The target was a GCN5-related N-acetyltransferase.

Target sequence: MSNPLPQPFQFVTPRLILRPFEDRDRAPFIAMNLDPEVMQFFAAPFTPERSEESIARYHRQLLRDGFTFLTAEHAQTGAYVGIVGMQVMSTIVPNLPQPAVEIGWRLTRAAHGHGYATEAARAFVGHAFNTLHLPELVAITATSNQPSRHVMEKLGMTHRPELTFNHPMVPADHPHNQHVLYSLQNPNAEEAPCA

Starting nanobody (VHH) binder, numbered sequentially along the chain: AVQLQASGGGFVQPGGSLRLSCAASGFIFYLNGMGWFRQAPGKEREFVSAIDRSGGTTYYADSVKGRFTISRDNSKNTVYLQMNSLRAEDTATYYCAALNILSGRRVRIYYWGQGTQVTVSS

The predicted pose of the binder on its target:
């Protein structure tokens, strides 16, 4: 190991290495975002140009906020698994207090069905609450995206039906326009009344 | 490590003013609400004021409404309490806290600061 990755944004889970984006991730990231099965709950797959914009955004977020989406790599094989991470939410959700931090994931087709999203996301929940001391996390997805909602439930997130919204970046007539929100409160707290 | 350093306390006559400051480090300030609590000797710690992460929503205990103003400066990672028209019963150690404001007029408190003494006296 010639240089350590920046702390605190390298995690190891039982099967995964979670690390900042590297140039070798570019081709598989672009390919994942073109895969219609992976992108089935989006308005459309991402063009390569939009994937490049995402890479640039992840770099800026890491410098600005100290967290972003990370590459998930299989620890034994080196296989590209996808992205998992957190960002300060840019989407405006009516009645959601701002700013909010969202947690999210997108895995390659081959990586589905192995519990990788849950495994990686649990590491981020721990980091968010115990290292960054965030008060809460949110996650959003198309109402129809049952696999991602299942991951949210496995993380112990609570569905917030009062915060259901129409996603502003999805055409109004698109079948995946409506999105749901889940939230997770930092458990390391005491409660008190206020006025 | 999270640190909340309260300052600006002191001695003041009834009717006077003080401004408390609380400098925060070890967490992402603009993603947290902030608040003030106080504790007089022999009494329970009580809520004084809270401000949400955006600074757009504030809460006050009934006993301080109209006299105290909470504010925050996210560029300085600092929350303030302007205390006007001070009374003897405001004498207490004042603590800042990092918190999240919940619906139903409750707060979740994650971290407590060291206190600063306010004495309104004689």

All structures and outcomes below were computed, not measured.

In step 1, upon Arg105Ile/Ile109Tyr, the complex was predicted to form less readily, and the starting nanobody remained the working design. Both positions, in CDR3, kept their backbone hydrogen bonds, to target Cys194 and Glu190 respectively. Tyr109 added a hydrogen bond to target Glu190 and packing against Glu191 and Ala192. However, position 105 no longer packed against target Cys194, and binder framework residues Phe47 and Trp112 lost contact with target Ala195 and Glu190. These losses may have outweighed the gains.

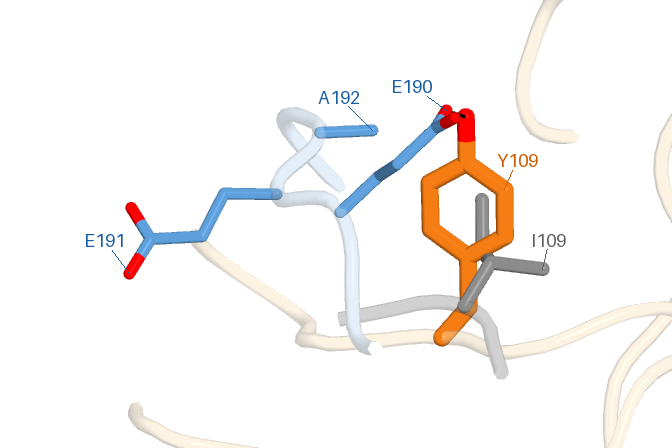
Ile109Tyr beside target Glu190, Glu191 and Ala192, with the old side chain in gray, the new one in orange and target residues in blue. Only one of the repeated predictions is pictured each time, with dashes for its possible hydrogen bonds; the text goes by what most predictions agree on, which may be fewer bonds.

In step 2, adding Leu31Trp/Tyr110Lys was expected to make binding much weaker, and the pair was dropped. Leu31 in CDR1 had rested against target Pro99, Val101 and Leu134, while Tyr110 in CDR3 had contacted target Pro135, Asn186, Asn188 and Ala189. The variant could not be placed reliably on the target. Tryptophan may have been too large for the nonpolar patch, although the lysine could equally have been responsible.

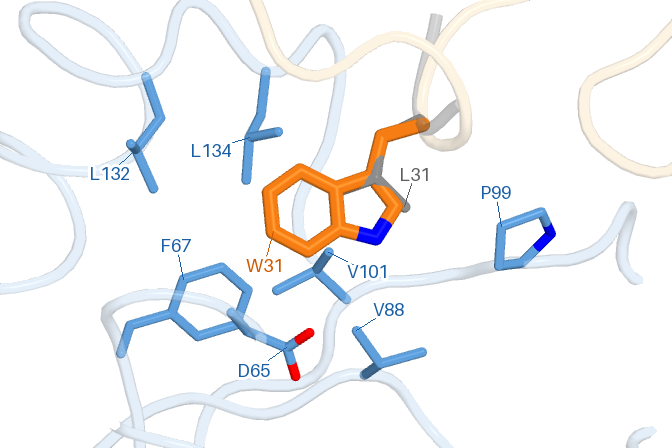
Leu31Trp with target residues including Phe67, Pro99, Val101 and Leu134.

In step 3, predicted binding after Gly104Ser/Tyr110Thr improved, and this variant became the working design. Neither glycine nor serine at CDR3 position 104 made a stable target contact. Thr110 gave up the tyrosine's hydrogen bond to the target Pro135 backbone and only grazed that region. Elsewhere, binder Arg108 gained a hydrogen bond to the target Ala189 backbone, and binder Phe37 met target Ala192. A smaller residue at 110 may have let the loop settle differently, but the contacts did not clearly explain the gain.

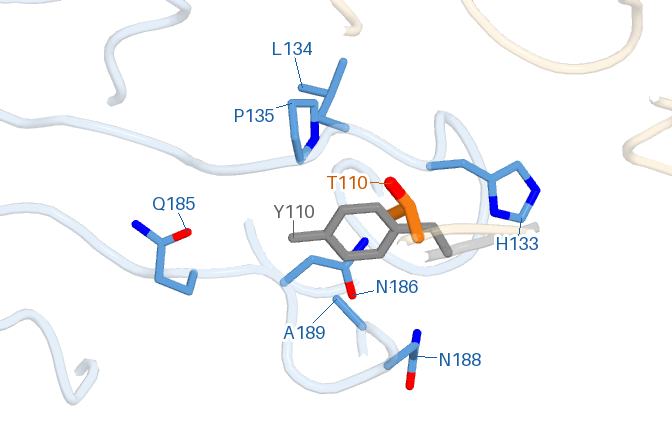
Tyr110Thr with target residues including Pro135, Asn186, Asn188 and Ala189.

Step 4 evaluated Tyr30Ile/Asn32Tyr, which was predicted to bind more strongly than the working design and was carried forward. In CDR1, position 30 exchanged a hydrogen bond to target Asp65 for packing against Pro99. Tyr32 retained the asparagine's contact with target Pro135, reached Leu134 and hydrogen-bonded to the His133 backbone. Fuller coverage of this largely nonpolar surface plausibly outweighed the loss of a salt bridge between binder Arg53 and target Glu136, though neither replacement was tested alone.

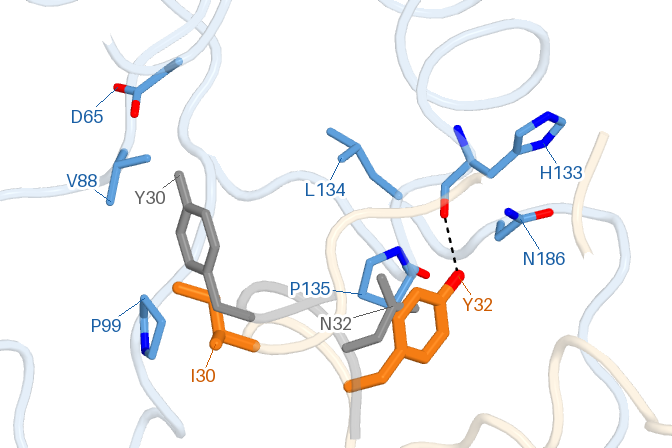
Tyr30Ile/Asn32Tyr with target residues including Asp65, Pro99, His133, Leu134 and Pro135.

In step 5, Val107Glu/Tyr111Asn was computed to be highly unfavorable for binding and was not kept. In CDR3, Val107 had lain against target Ala192 and Cys194, and Tyr111 had hydrogen-bonded to target His133 and Asn186 while packing against the histidine. No dependable binding geometry emerged. Placing a carboxylate near target Glu190 and Glu191, or removing the aromatic ring from target His133, could each have contributed.

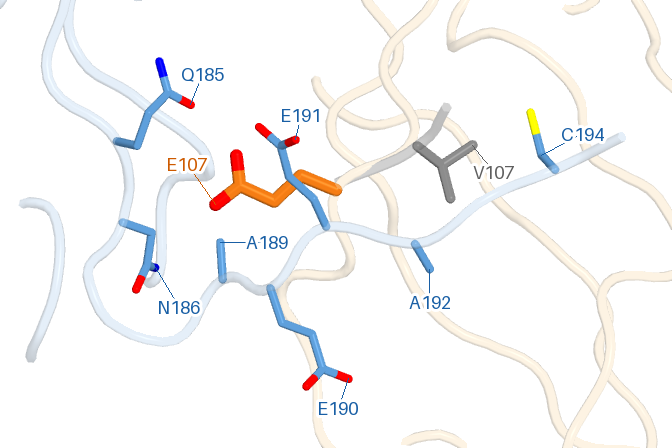
Val107Glu, laid onto the earlier design's pose, with target residues including Glu190, Glu191, Ala192 and Cys194.

In step 6, upon Arg108Gln/Ile109Tyr, the modelled complex formed far less readily, leaving the working design unchanged. Arg108 in CDR3 had made a salt bridge with target Glu191 and a hydrogen bond to Gln185, while Ile109 had paired with the target Glu190 backbone. The variant's position on the target was uncertain. Neutral glutamine cannot form the salt bridge, but Tyr109, also present in step 1, may have shared the cost.

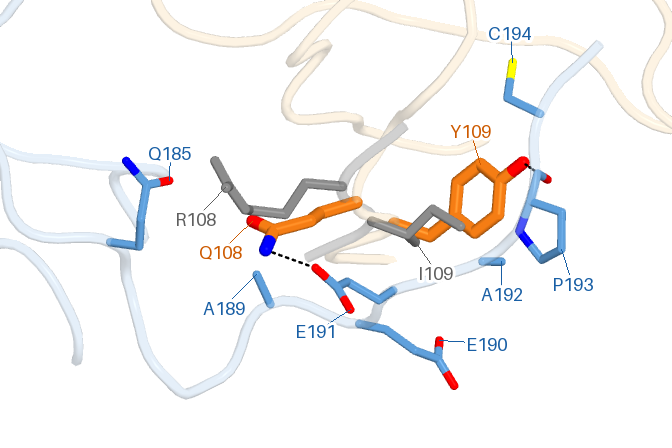
Arg108Gln/Ile109Tyr with target residues including Gln185, Glu190, Glu191 and Ala192.

In step 7, adding Arg105Phe/Val107Phe was expected to weaken binding greatly, and both replacements were discarded. Phe105 lost the backbone hydrogen bond to target Cys194. Phe107 stayed paired with target Ala192, but neither it nor binder Phe47 packed against Cys194 any longer. Binder Arg108 also lost its hydrogen bond to target Gln185. The two bulky rings appeared to loosen the hold on the target's C-terminal end.

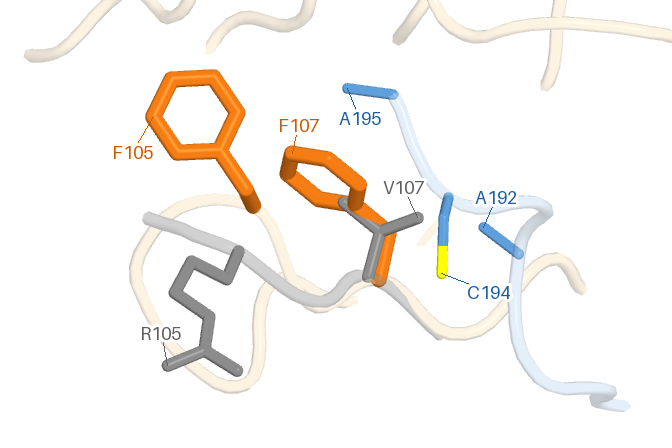
Arg105Phe/Val107Phe with target Ala192, Cys194 and Ala195.

In step 8, computed binding after Tyr32Gln/Arg108His was sharply reduced, and the working design stood. Gln32 preserved the hydrogen bond to the target His133 backbone and the contact with Pro135, but not that with Leu134. His108 touched the same target residues as arginine, yet lacked the hydrogen bond to Gln185 and the salt bridge with Glu191. Histidine is shorter and mostly uncharged, suggesting that packing alone might not suffice here, although the loss at position 32 could also have mattered.

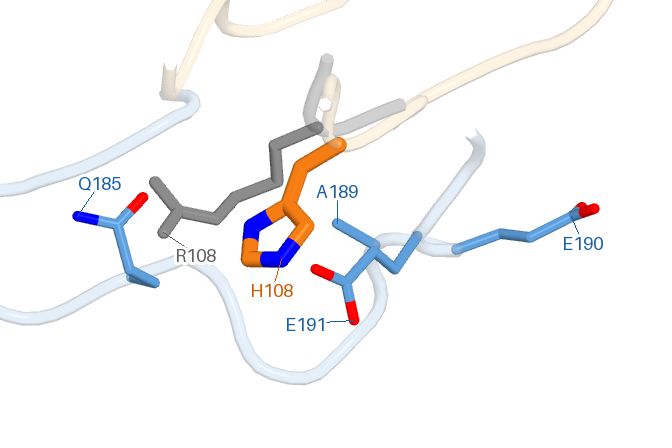
Arg108His with target Gln185, Ala189, Glu190 and Glu191.

Step 9 evaluated Gly26Leu/Arg105His, which was predicted to bind more weakly than the working design and was set aside. His105 kept the backbone hydrogen bond to target Cys194. In CDR1, Gly26 had brushed target Leu132 and His133, whereas leucine made no lasting contact. Binder Tyr32 switched its hydrogen bond from the backbone of target His133 to that of Leu132, and binder Arg53 stopped packing against target Pro99. Losing the flexible glycine may have shifted CDR1, but an effect of His105 could not be excluded.

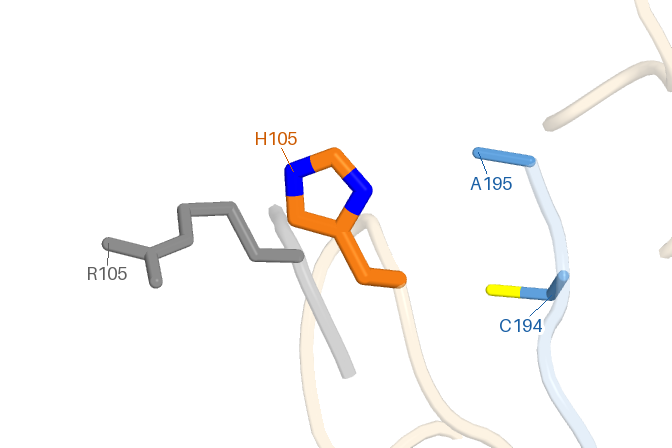
Arg105His with target Cys194 and Ala195.

In step 10, upon Tyr32Asn/Arg108Ser, the complex was predicted to form less readily, and the pair was not retained. Asn32, the starting residue, contacted only target Pro135, without tyrosine's reach to His133 and Leu134. Ser108 merely skimmed target Ala189 to Glu191 and made neither of arginine's polar interactions. The salt bridge between binder Arg53 and target Glu136 returned, but apparently did not compensate.

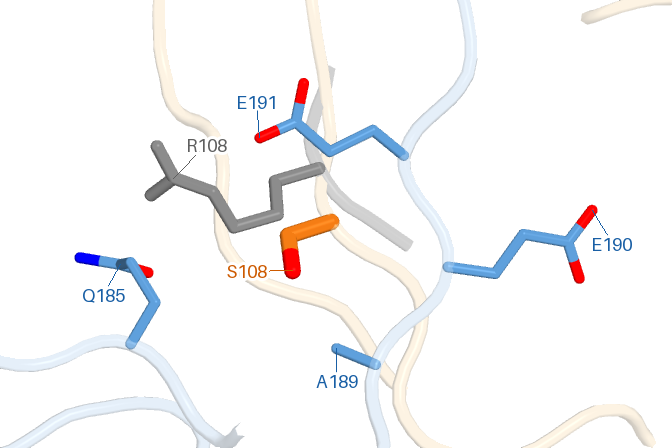
Arg108Ser with target Gln185, Ala189, Glu190 and Glu191.

In step 11, adding Tyr32Asn/Arg108Asn was expected to make binding far weaker, so the working design was kept. Asn32 again met only target Pro135, and Asn108 retained only the packing against target Ala189. This variant differed from that of step 10 solely at position 108, suggesting that asparagine was tolerated less well there than serine. The contacts did not reveal why.

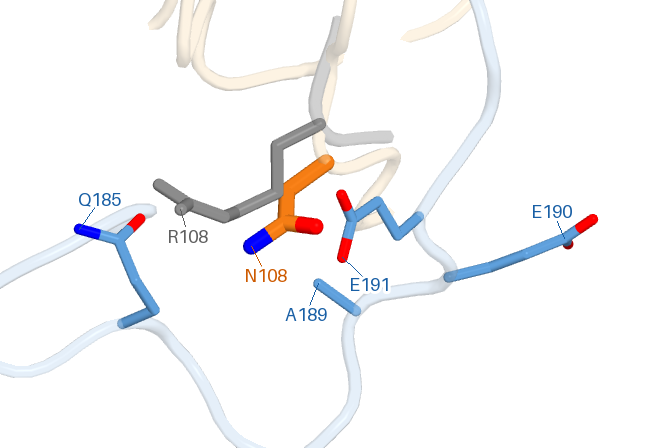
Arg108Asn with target Gln185, Ala189, Glu190 and Glu191.

In step 12, modelled binding after Asn100Leu/Leu102Val improved, and both CDR3 replacements entered the working design. Asn100 had by then made only marginal contact with target Pro135, Glu136 and Gln185, whereas leucine packed against the first two. The shorter Val102 largely withdrew from target Glu191. Added nonpolar contact around target Pro135 was a plausible source of the gain, although the two effects were not separated.

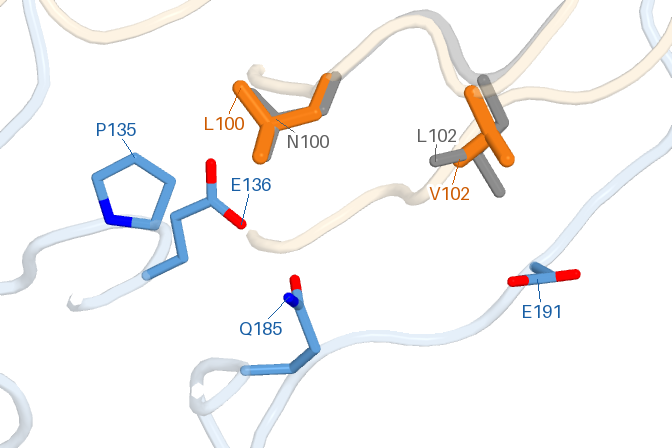
Asn100Leu/Leu102Val with target Pro135, Glu136, Gln185 and Glu191.

In step 13, Arg53Phe/Thr110Gln was predicted to be strongly unfavorable for binding and was dropped. Arg53 in CDR2 had extended along target Pro97, Gln98 and Pro99, hydrogen-bonding to the Pro99 backbone. Thr110 had packed against target Asn186 and bonded through its own backbone to target Asn188. The variant yielded no trustworthy arrangement of the complex. A phenylalanine side chain cannot supply arginine's hydrogen bond, and glutamine may have fitted less well than threonine.

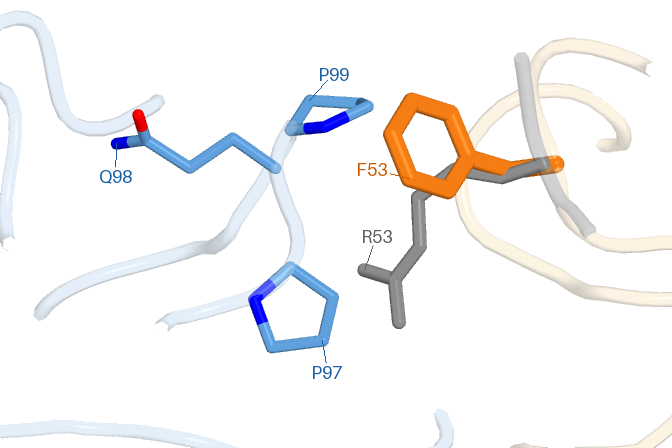
Arg53Phe with target Pro97, Gln98 and Pro99.

Step 14 evaluated Arg105Ile/Ile109Trp, which was computed to bind much more weakly than the working design and was discarded. The original residues had paired with the backbone of target Cys194 and Glu190, but the variant could not be positioned with confidence. As in step 1, isoleucine at 105 accompanied an aromatic residue at 109, so either could have been poorly tolerated.

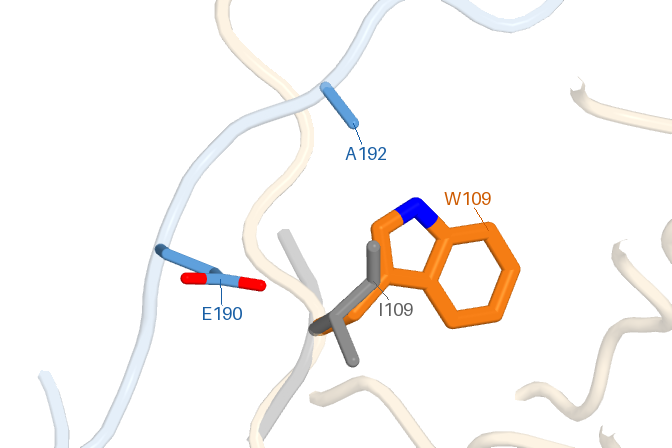
Ile109Trp, laid onto the earlier design's pose, with target Glu190 and Ala192.

In step 15, Ser103Thr/Tyr111Asp was predicted to be very unfavorable for binding and was not kept. Ser103 in CDR3 had only lightly contacted target Cys194, whereas Tyr111 had engaged target His133 and Asn186. No reliable complex was obtained. Together with step 5, this suggested that a short polar residue could not stand in for the tyrosine, though both steps carried a second replacement.

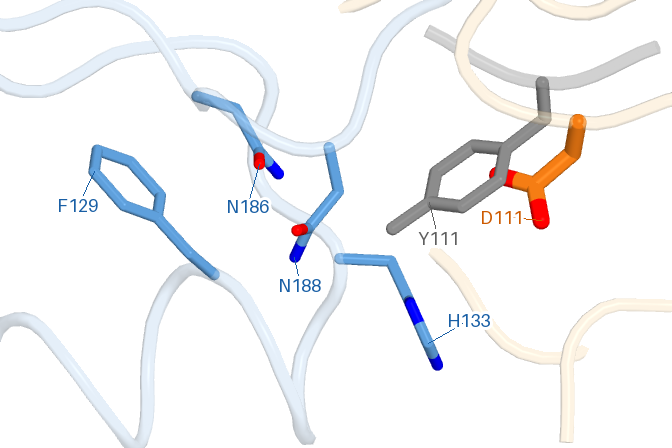
Tyr111Asp with target Phe129, His133, Asn186 and Asn188.

The best design overall was that of step 12, which carried Tyr30Ile/Asn32Tyr/Asn100Leu/Leu102Val/Gly104Ser/Tyr110Thr. It was predicted to bind far better than the starting nanobody, with a confidently modelled interface.

Final sequence: AVQLQASGGGFVQPGGSLRLSCAASGFIFILYGMGWFRQAPGKEREFVSAIDRSGGTTYYADSVKGRFTISRDNSKNTVYLQMNSLRAEDTATYYCAALLIVSSRRVRITYWGQGTQVTVSS

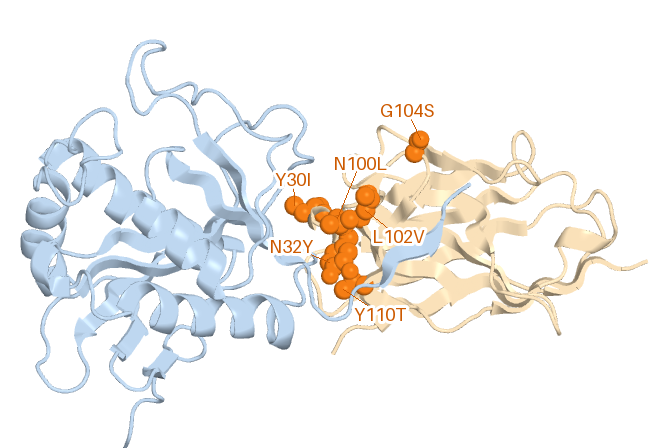
The whole final complex, with the target in pale blue, the binder in pale orange and the side chains that differ from the start as orange spheres.

Overall, the predictions favored a binder that held two parts of the target. Along the target's C-terminal segment, binder positions 105, 107 and 109 paired backbone to backbone with target Cys194, Ala192 and Glu190, and the best design retained arginine, valine and isoleucine there. Between them, the long, positive side chains of binder Arg106 and Arg108 formed salt bridges with target Glu191. On the surface around target Pro99 and Pro135, the predictions favored aliphatic residues at binder positions 30, 31 and 100, together with side chains able both to pack and to hydrogen-bond: tyrosine at 32 and 111, and arginine at 53. Compact threonine suited binder position 110.

The predictions disfavored designs that lost binder Arg53, Arg105, Arg108, Tyr32 or Tyr111, placed aromatic bulk at 31, 107 or 109, introduced an acid at 107 or 111, or carried lysine or glutamine at 110. Because all replacements were made in pairs, these preferences for individual positions remained inferences.